An antibody Fv against the nucleoside diphosphate kinase regulator

The surface covered by this antibody Fv ran across strands and helices of the nucleoside diphosphate kinase regulator from Pseudomonadota, mixing hydrophobic side chains with charged ones. All structures and binding outcomes described here were computed, and none was measured.

The target sequence was: MNEIRRDLAPAITLGRADHTKLNALAMAGLERMPDLADRLLEELERAKVVADEKLPEGVVRMGSSITYVTNEGKEQTVTLVYPADADIEAGRVSVMTPIGTALVGLKAGQSITWRDRADRRHKLTVVSVLAPQVA

The starting design was: VH: EVQLVQSGAEVKKPGESLKISCKGSGYTFTKLDIGWVRQMPGKGLEWMGIIDPKNSKTRYSPSFQGQVTISADKSITTAYLQWSSLKASDTAMYYCARTAVFNAISYWGQGTLVTVSS VL: DIVMTQTPLSSPVTLGQPASISCRSSQSVVDWFGSTRLSWLQQRPGQPPRLLIYDEMNRYSGVPDRFSGSGAGTDFTLKISRVEAEDVGVYYCMQMVSDPYTFGGGTKVEIK

The two are predicted to dock like this:
């Protein structure tokens, strides 16, 4: 059982291309990673889908570089990618991981709050979101 | 390419001080944490502590709290492990190790052998 | 502290045959995001450790696909499908979910 609970209730916002690709990815993952695939599908089902050019700046999208800080003051930067492009050394984190699924569609200033096994509260706050670089 | 290059082997006497180094290259030094791991002769691995080089915030294993000092100088991309007064029981191989995102340890230094004998 | 218990202590294996190494944690090693923070390290004779598997089952870059990780609950397994001469060494499991980070006692793989 996953002990993580988001405190954020609002639906995420996604561009149409990402929403389509993420839906296909999550469906393909149902057999191998059913719990994670289900969580991603739930977020996608309630997502607001907009035209790609209408996606607001500062919203996490596929390819975004996200800087976040934890309640212990730890600051990290990751890049959200599809599984084939994952590279833990480069900080490229697959969307098909618990953290990657949690970051999709968040905005700068939003937080994720959870409790660990010792009932300690943890908080991750998105500090900044850098749009994907055009290769 | 990512590299962690440690200072050379040390032969010391009990009571002497020592500071060994770990120079990181091939990545942004302040982005990821550096930890230190002890391996006593013929034994397994022991986590000693870790430092965030961006803000110099440290965390120590309780077994090593007060026994060593971990520090970093981000201007020369170097982490340090330091004893104020060595004991014969400090004889071991010491590794620096860099985390990747989400606390996996992905790179290890070559090790520094510290020998403390009277 | 989370105790990591490895078995066997030694695993002599004939070249080309499989090896299986077990690791049990005294508590959950699932982090706040829901990821299982269990790594497998290899230490060849005279060398520093190197990362093989992270997050229970993900092979680190450059690790041959004969290495695989799996787990259920607090029980974890590293498998080598066909042991090669270069696989000789000591294998450690490690958790990085709770301070202090802890290692298993190690399993020596050797060719008989």
């Amino acid at each position: 059982m996953n002990e993580i609970r988001r405190d954020l209730a609002p639906a995420i916002t996604l561009g149409r291309a990402d929403h389509t690709k993420l839906n296909a990815l999550a469906m393909a993952g149902l057999e191998r990673m059913p719990d994670l695939a289900d969580r991603l599908l739930e977020e996608l089902e309630r997502a607001k889908v907009v035209a790609d050019e209408k996606l607001p700046e500062g919203v996490v999208r596929m390819g975004s570089s996200i800087t976040y800080v934890t309640n212990e003051g730890k600051e990290q930067t990751v890049t959200l990618v599809y599984p084939a492009d994952a590279d833990i050394e480069a900080g490229r984190v697959s969307v098909m991981t618990p953290i990657g699924t949690a970051l999709v569609g968040l905005k700068a200033g939003q937080s994720i709050t959870w409790r660990d096994r010792a009932d300690r509260r943890h908080k991750l706050t998105v500090v900044s979101v850098l749009a994907p670089q055009v290769a | 390419e990512v590299q962690l290059v440690q200072s050379g082997a040390e032969v010391k006497k009990p009571g002497e001080s020592l500071k060994i180094s770990c120079k990181g290259s091939g990545y942004t030094f302040t982005k990821l944490d550096i930890g230190w791991v002890r391996q006593m002769p013929g034994k397994g691995l022991e986590w000693m502590g870790i430092i965030d080089p961006k803000n110099s915030k440290t965390r120590y294993s309780p077994s090593f709290q007060g026994q060593v000092t971990i520090s970093a100088d981000k201007s020369i991309t170097t982490a340090y492990l330091q004893w104020s007064s060595l004991k014969a029981s400090d004889t071991a191989m010491y590794y620096c190790a860099r985390t990747a995102v989400f606390n996996a340890i992905s790179y290890w230094g070559q090790g520094t052998l510290v020998t403390v004998s009277s | 502290d989370i105790v990591m218990t490895q078995t066997p202590l030694s695993s002599p294996v004939t070249l080309g045959q499989p090896a299986s190494i077990s690791c049990r944690s005294s508590q959950s090693v699932v982090d706040w995001f829901g990821s299982t923070r269990l790594s497998w390290l290899q230490q060849r004779p005279g060398q520093p450790p190197r990362l093989l598997i992270y997050d229970e089952m993900n092979r680190y870059s450059g690790v041959p696909d004969r290495f695989s990780g799996s787990g259920a609950g607090t029980d974890f397994t590293l498998k080598i499908s066909r042991v090669e001469a270069e696989d000789v060494g000591v294998y450690y499991c490690m958790q990085m979910v709770s301070d202090p980070y802890t290692f298993g006692g190690g399993t020596k793989v050797e060719i008989k």

Numbering ran sequentially along each chain, without an antibody numbering scheme. Each variant was built on the baseline, the best design up to that point, and compared with it.

The first variant made the replacement Y107K in heavy-chain CDR-H3, where tyrosine rested against target E89. Predicted affinity stayed about level. Lysine lay against the same glutamate, suggesting that this contact did not require a ring. The baseline kept its tyrosine.

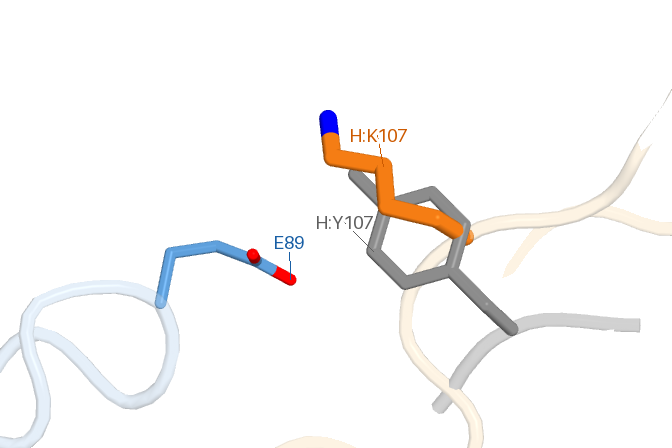
Heavy-chain Y107K beside target E89, with the old side chain gray, the new one orange and the target blue. Only one of the repeated predictions is pictured each time, with dashes for its possible hydrogen bonds; only those that persist from model to model count as bonds in the text.

Light-chain S35L changed a CDR-L1 serine that sat against target P98. It came out far behind in the prediction. The complex could not be modelled reliably, but leucine may have been too bulky beside the proline.

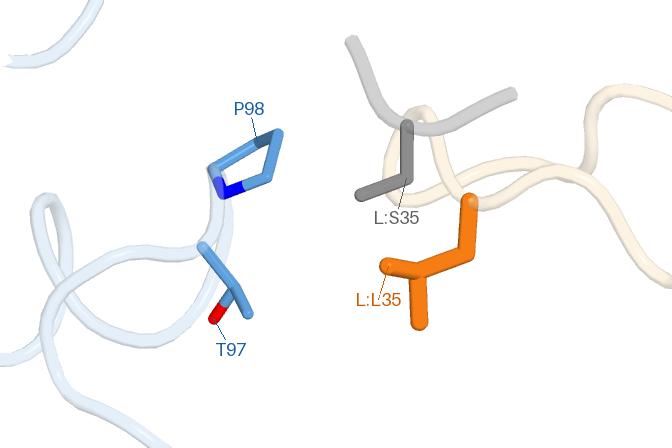
Light-chain S35L with target T97 and P98.

Light-chain S28, in the same loop, only grazed target R117. With S28T, the modelled interaction was about as strong as before. Threonine packed against R117 and hydrogen-bonded to it, yet these contacts brought no evident benefit, and the replacement was not kept.

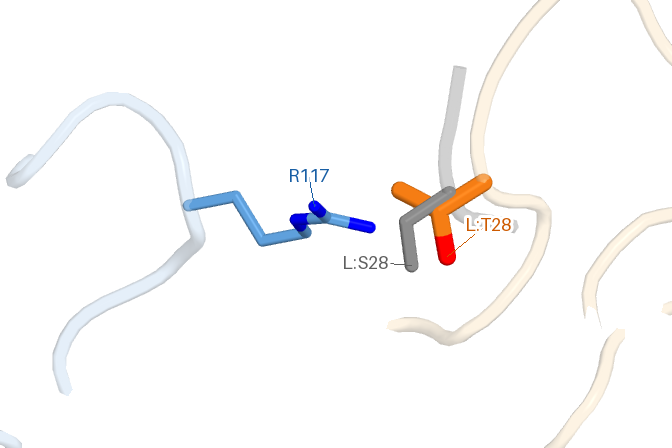
Light-chain S28T with target R117.

Next came light-chain W32F, at a CDR-L1 tryptophan lying against target W114 and H122. Predicted affinity decreased. No dependable structure emerged, though the smaller ring plausibly covered less of that aromatic patch.

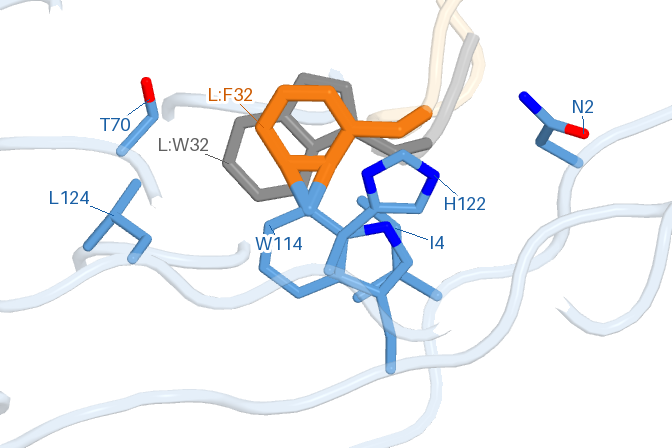
Light-chain W32F with target T70, W114 and H122.

Light-chain W32E put glutamate in place of the same tryptophan, facing target W114 and H122. The modelled interaction got much weaker. The new contacts were uncertain, but giving up the ring and bringing a charge to a largely nonpolar patch could explain the greater loss.

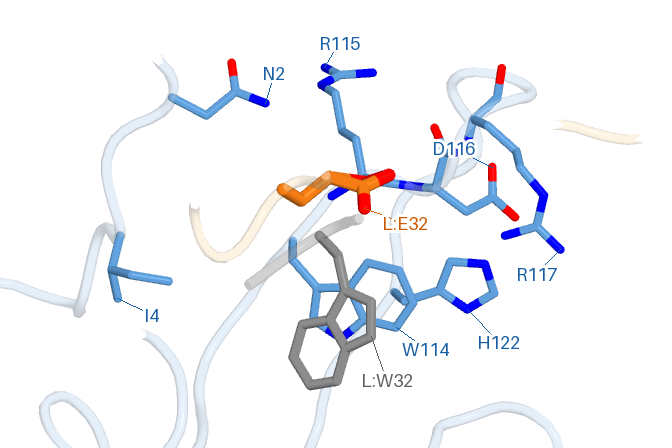
Light-chain W32E with target W114, D116 and H122.

Heavy-chain A100I, at a CDR-H3 alanine touching target I88, was then paired with light-chain W32F at the aromatic patch. The pair came out behind, with no reliable binding geometry. Since W32F alone had done likewise, the effect of isoleucine remained unclear.

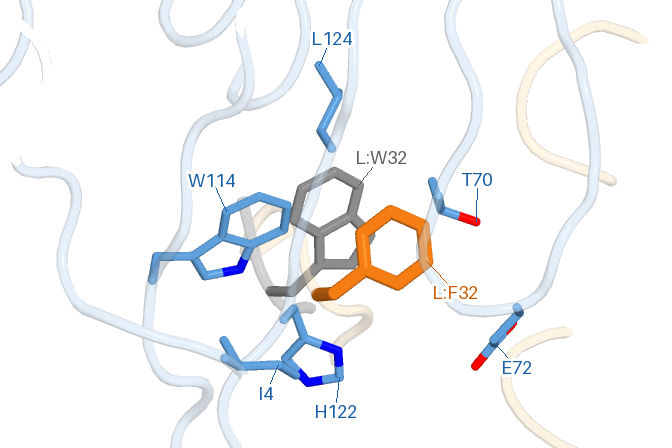
Light-chain W32F with target T70, E72, W114 and H122.

Another variant combined light-chain W32F with light-chain F33W, whose phenylalanine had contacted target P98, I99 and L124. This was predicted to weaken binding. The arrangement was unresolved, but a tryptophan one position along evidently did not make up for the one removed.

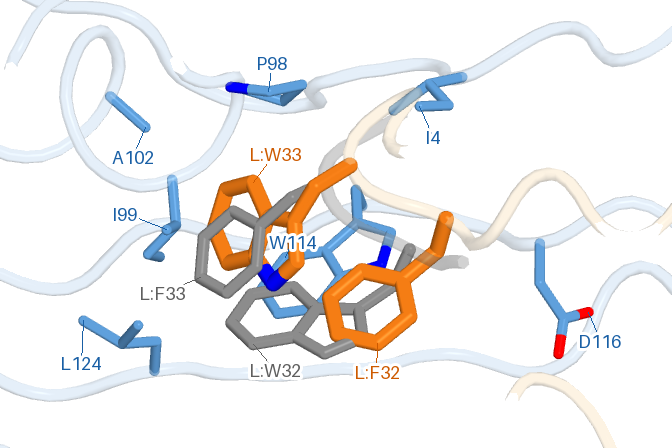
Light-chain F33W and W32F with target P98, I99, W114 and L124.

Light-chain Y54N altered a framework tyrosine that leaned on target I88. Predicted affinity decreased sharply. Although the Fv could not be placed with confidence, a short, polar asparagine would probably cover isoleucine much less well than a broad ring.

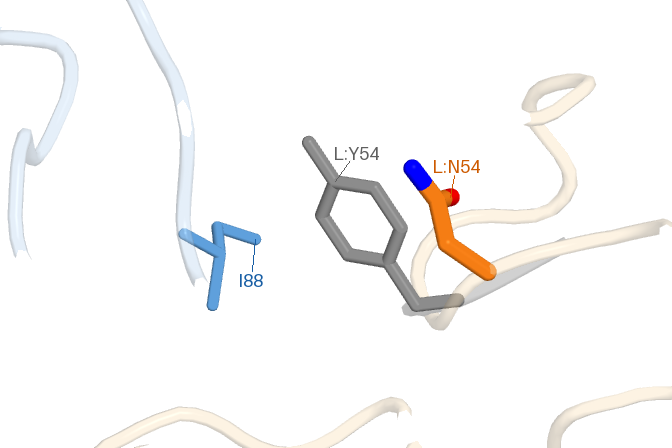
Light-chain Y54N with target I88.

In CDR-H3, heavy-chain S106H replaced a serine hydrogen-bonded to target E89. The variant fell far behind in the prediction and gave no trustworthy structure. Histidine can form hydrogen bonds too, but its ring may not have fitted where the small hydroxyl reached the glutamate.

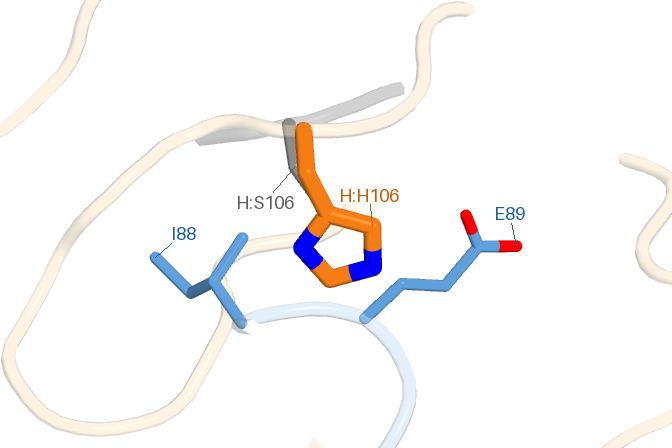
Heavy-chain S106H with target I88 and E89.

Heavy-chain F102L changed a CDR-H3 phenylalanine nestled against target V93 and I99. Predicted affinity increased, and this became the baseline. Leucine retained the V93 contact, while neighboring heavy-chain V101 now met target G91. A smaller side chain that was still hydrophobic may have let the loop settle more comfortably.

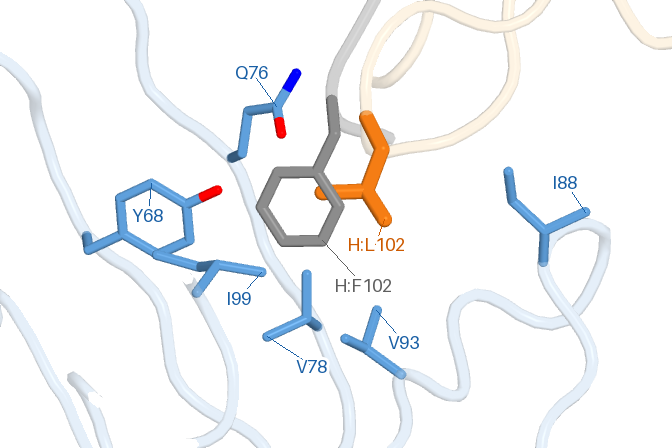
Heavy-chain F102L with target V78, V93 and I99.

On that background, light-chain Y60V removed a CDR-L2 tyrosine that touched target I88 and E89 and hydrogen-bonded to the latter. Predicted binding hardly changed, and tyrosine stayed. Valine made no consistent contact, and heavy-chain K54 lost its salt bridge to target E75. New packing by heavy-chain L102 on target I99 and heavy-chain S106 on target E89 perhaps compensated.

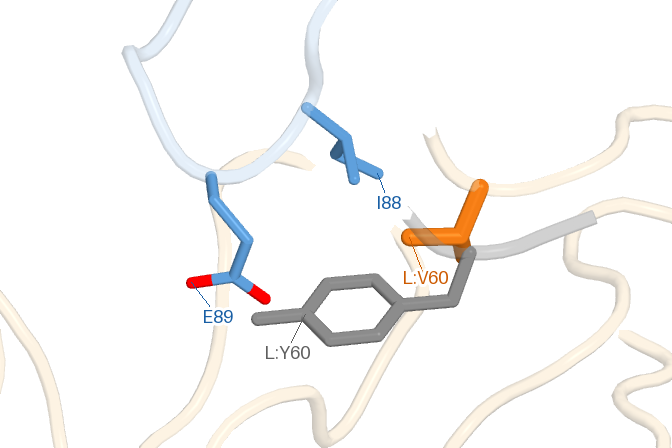
Light-chain Y60V with target I88 and E89.

Light-chain W32F was tried on this baseline too, where tryptophan contacted target T70, W114, H122 and K123. The modelled interaction got weaker. Phenylalanine kept W114 and H122 and added a backbone hydrogen bond to W114, but no longer reached T70 or K123. Elsewhere, heavy-chain V101 lost target V78, heavy-chain L102 gained target I99, and light-chain D31 formed a backbone hydrogen bond with target N2. The gains apparently could not offset the reduced coverage.

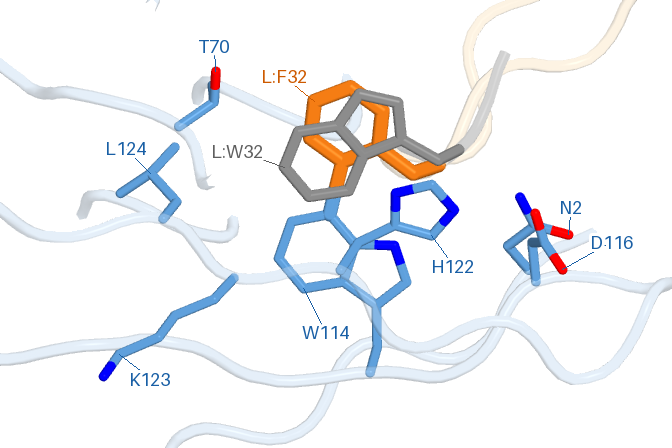
Light-chain W32F with target T70, W114, H122 and K123.

Light-chain S35W introduced tryptophan where serine now only brushed target P98. It was predicted to weaken binding greatly, and no clear placement emerged. Together with the leucine result, this suggested that the position had little spare room, however light the serine's contact.

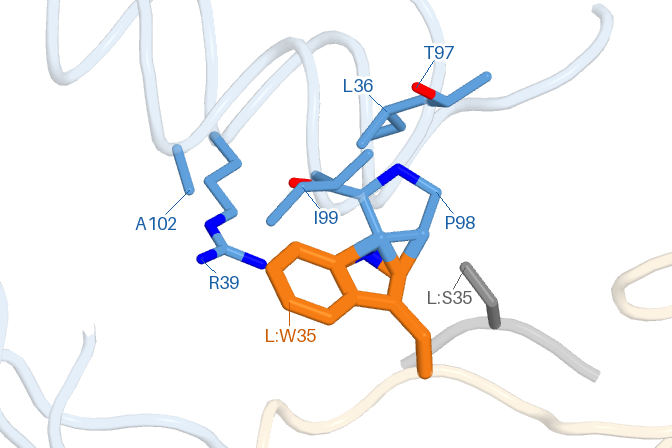
Light-chain S35W with target R39, T97, P98 and I99.

Heavy-chain A104I enlarged a CDR-H3 alanine that scarcely reached target I88. It came out far ahead in the prediction and joined F102L in the baseline. Isoleucine packed against I88, as did heavy-chain V101, while heavy-chain L102 gained contact with target I99 and a backbone hydrogen bond to target Q76. The branched side chain likely filled a hydrophobic gap and steadied the loop.

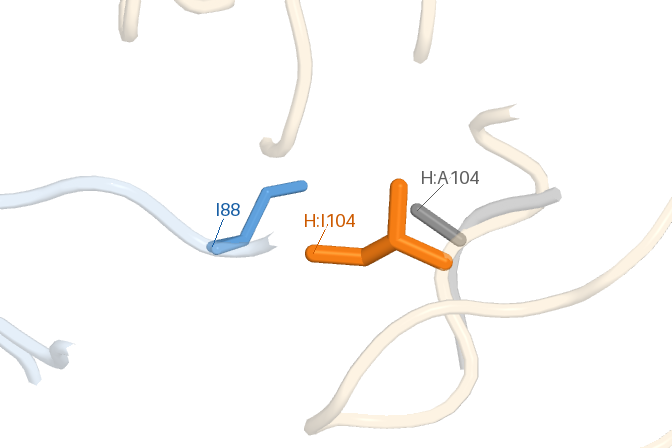
Heavy-chain A104I with target I88.

Two light-chain replacements followed together: F33L, whose ring touched target P98, I99, A102, W114 and L124, and S61R, whose CDR-L2 serine skimmed target D87. The modelled interaction got stronger, and both were carried forward. Leucine kept P98, I99 and W114 and made a backbone hydrogen bond to target R39. Arginine lay against target D87 and E89, forming a salt bridge with D87. A positive charge plausibly suited that acidic patch, but this variant could not divide the credit.

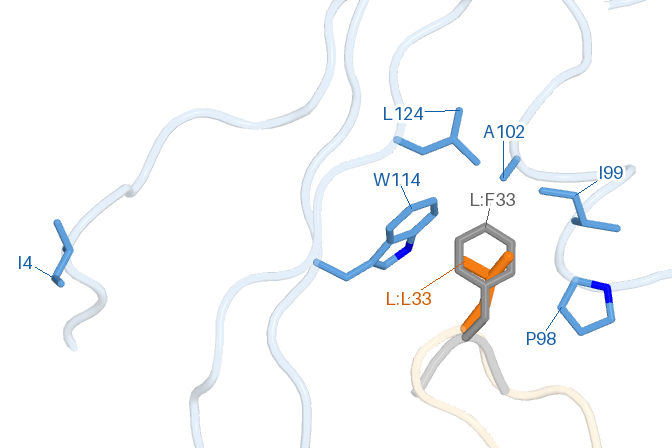
Light-chain F33L with target P98, I99, A102, W114 and L124.

Light-chain W32F and R61S then changed the tryptophan on target T70, W114 and H122 and the arginine on target D87 and E89. Predicted affinity decreased. Phenylalanine missed T70, serine made only glancing contact with D87, and light-chain L33 lost its contacts with target R39 and P98. The missing salt bridge may have mattered, but W32F had already fallen behind on its own.

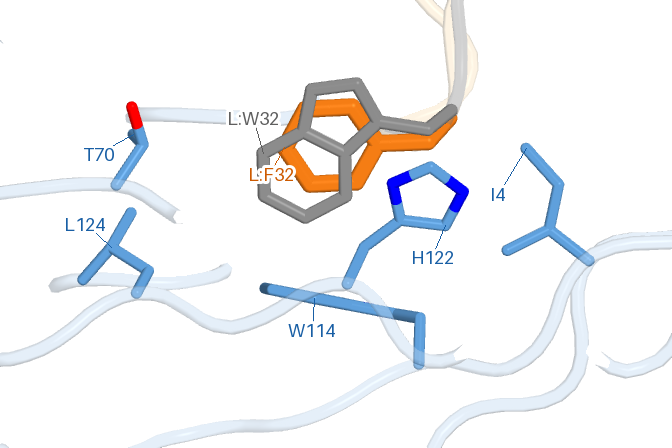
Light-chain W32F with target T70, W114, H122 and L124.

Heavy-chain L102D and light-chain Y54D were made together. The leucine had packed against target V93 and I99, with a backbone hydrogen bond to target Q76, and the tyrosine had covered target I88. This variant came out far behind in the prediction. Its geometry was uncertain, but either aspartate would likely have paid a price for shedding water against hydrophobic side chains.

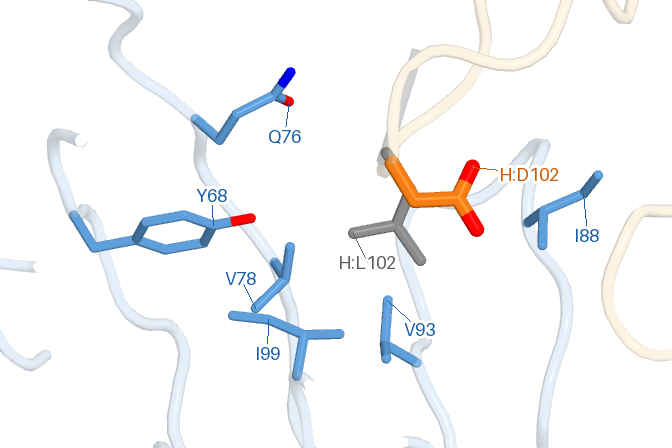
Heavy-chain L102D with target Q76, V93 and I99.

The best design overall carried heavy-chain F102L and A104I with light-chain F33L and S61R. Its predicted binding was far stronger than that of the start, and its interface was modelled with confidence.

Its sequence was: VH: EVQLVQSGAEVKKPGESLKISCKGSGYTFTKLDIGWVRQMPGKGLEWMGIIDPKNSKTRYSPSFQGQVTISADKSITTAYLQWSSLKASDTAMYYCARTAVLNIISYWGQGTLVTVSS VL: DIVMTQTPLSSPVTLGQPASISCRSSQSVVDWLGSTRLSWLQQRPGQPPRLLIYDEMNRYRGVPDRFSGSGAGTDFTLKISRVEAEDVGVYYCMQMVSDPYTFGGGTKVEIK

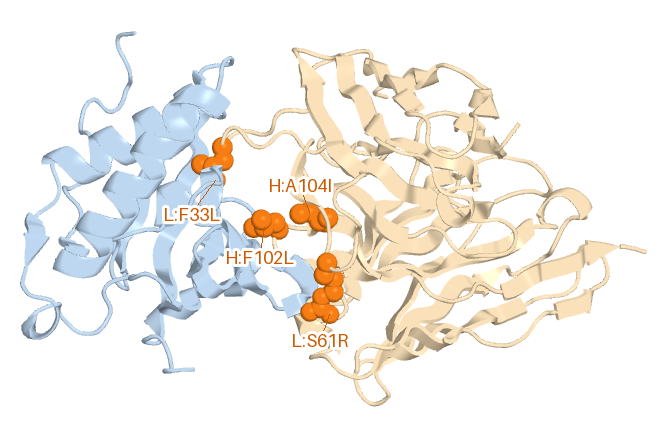
The whole final complex, with the target pale blue, the binder pale orange and side chains differing from the start as orange spheres.

The predictions favored close hydrophobic cover of target I88, supplied by heavy-chain A100, V101 and especially I104, together with the ring of light-chain Y54. Against target V93 and I99, they preferred leucine to phenylalanine at heavy-chain 102. Against target T70, W114 and H122, they preferred the broad tryptophan ring at light-chain 32. Light-chain L33 near target P98 and light-chain R61 beside target D87 were favored as a pair.

Complementary charges completed the modelled interface, with heavy-chain D33 and D52 meeting target K74 and heavy-chain R98 meeting target E89, although these were never varied. The predictions also favored keeping small serines at light-chain 35 and heavy-chain 106, while heavy-chain 107 and light-chain 28 and 60 tolerated the replacements tried. The things to avoid were bulk at those two serines, a smaller ring at light-chain 32, and short polar or acidic side chains facing the target's hydrophobic patches.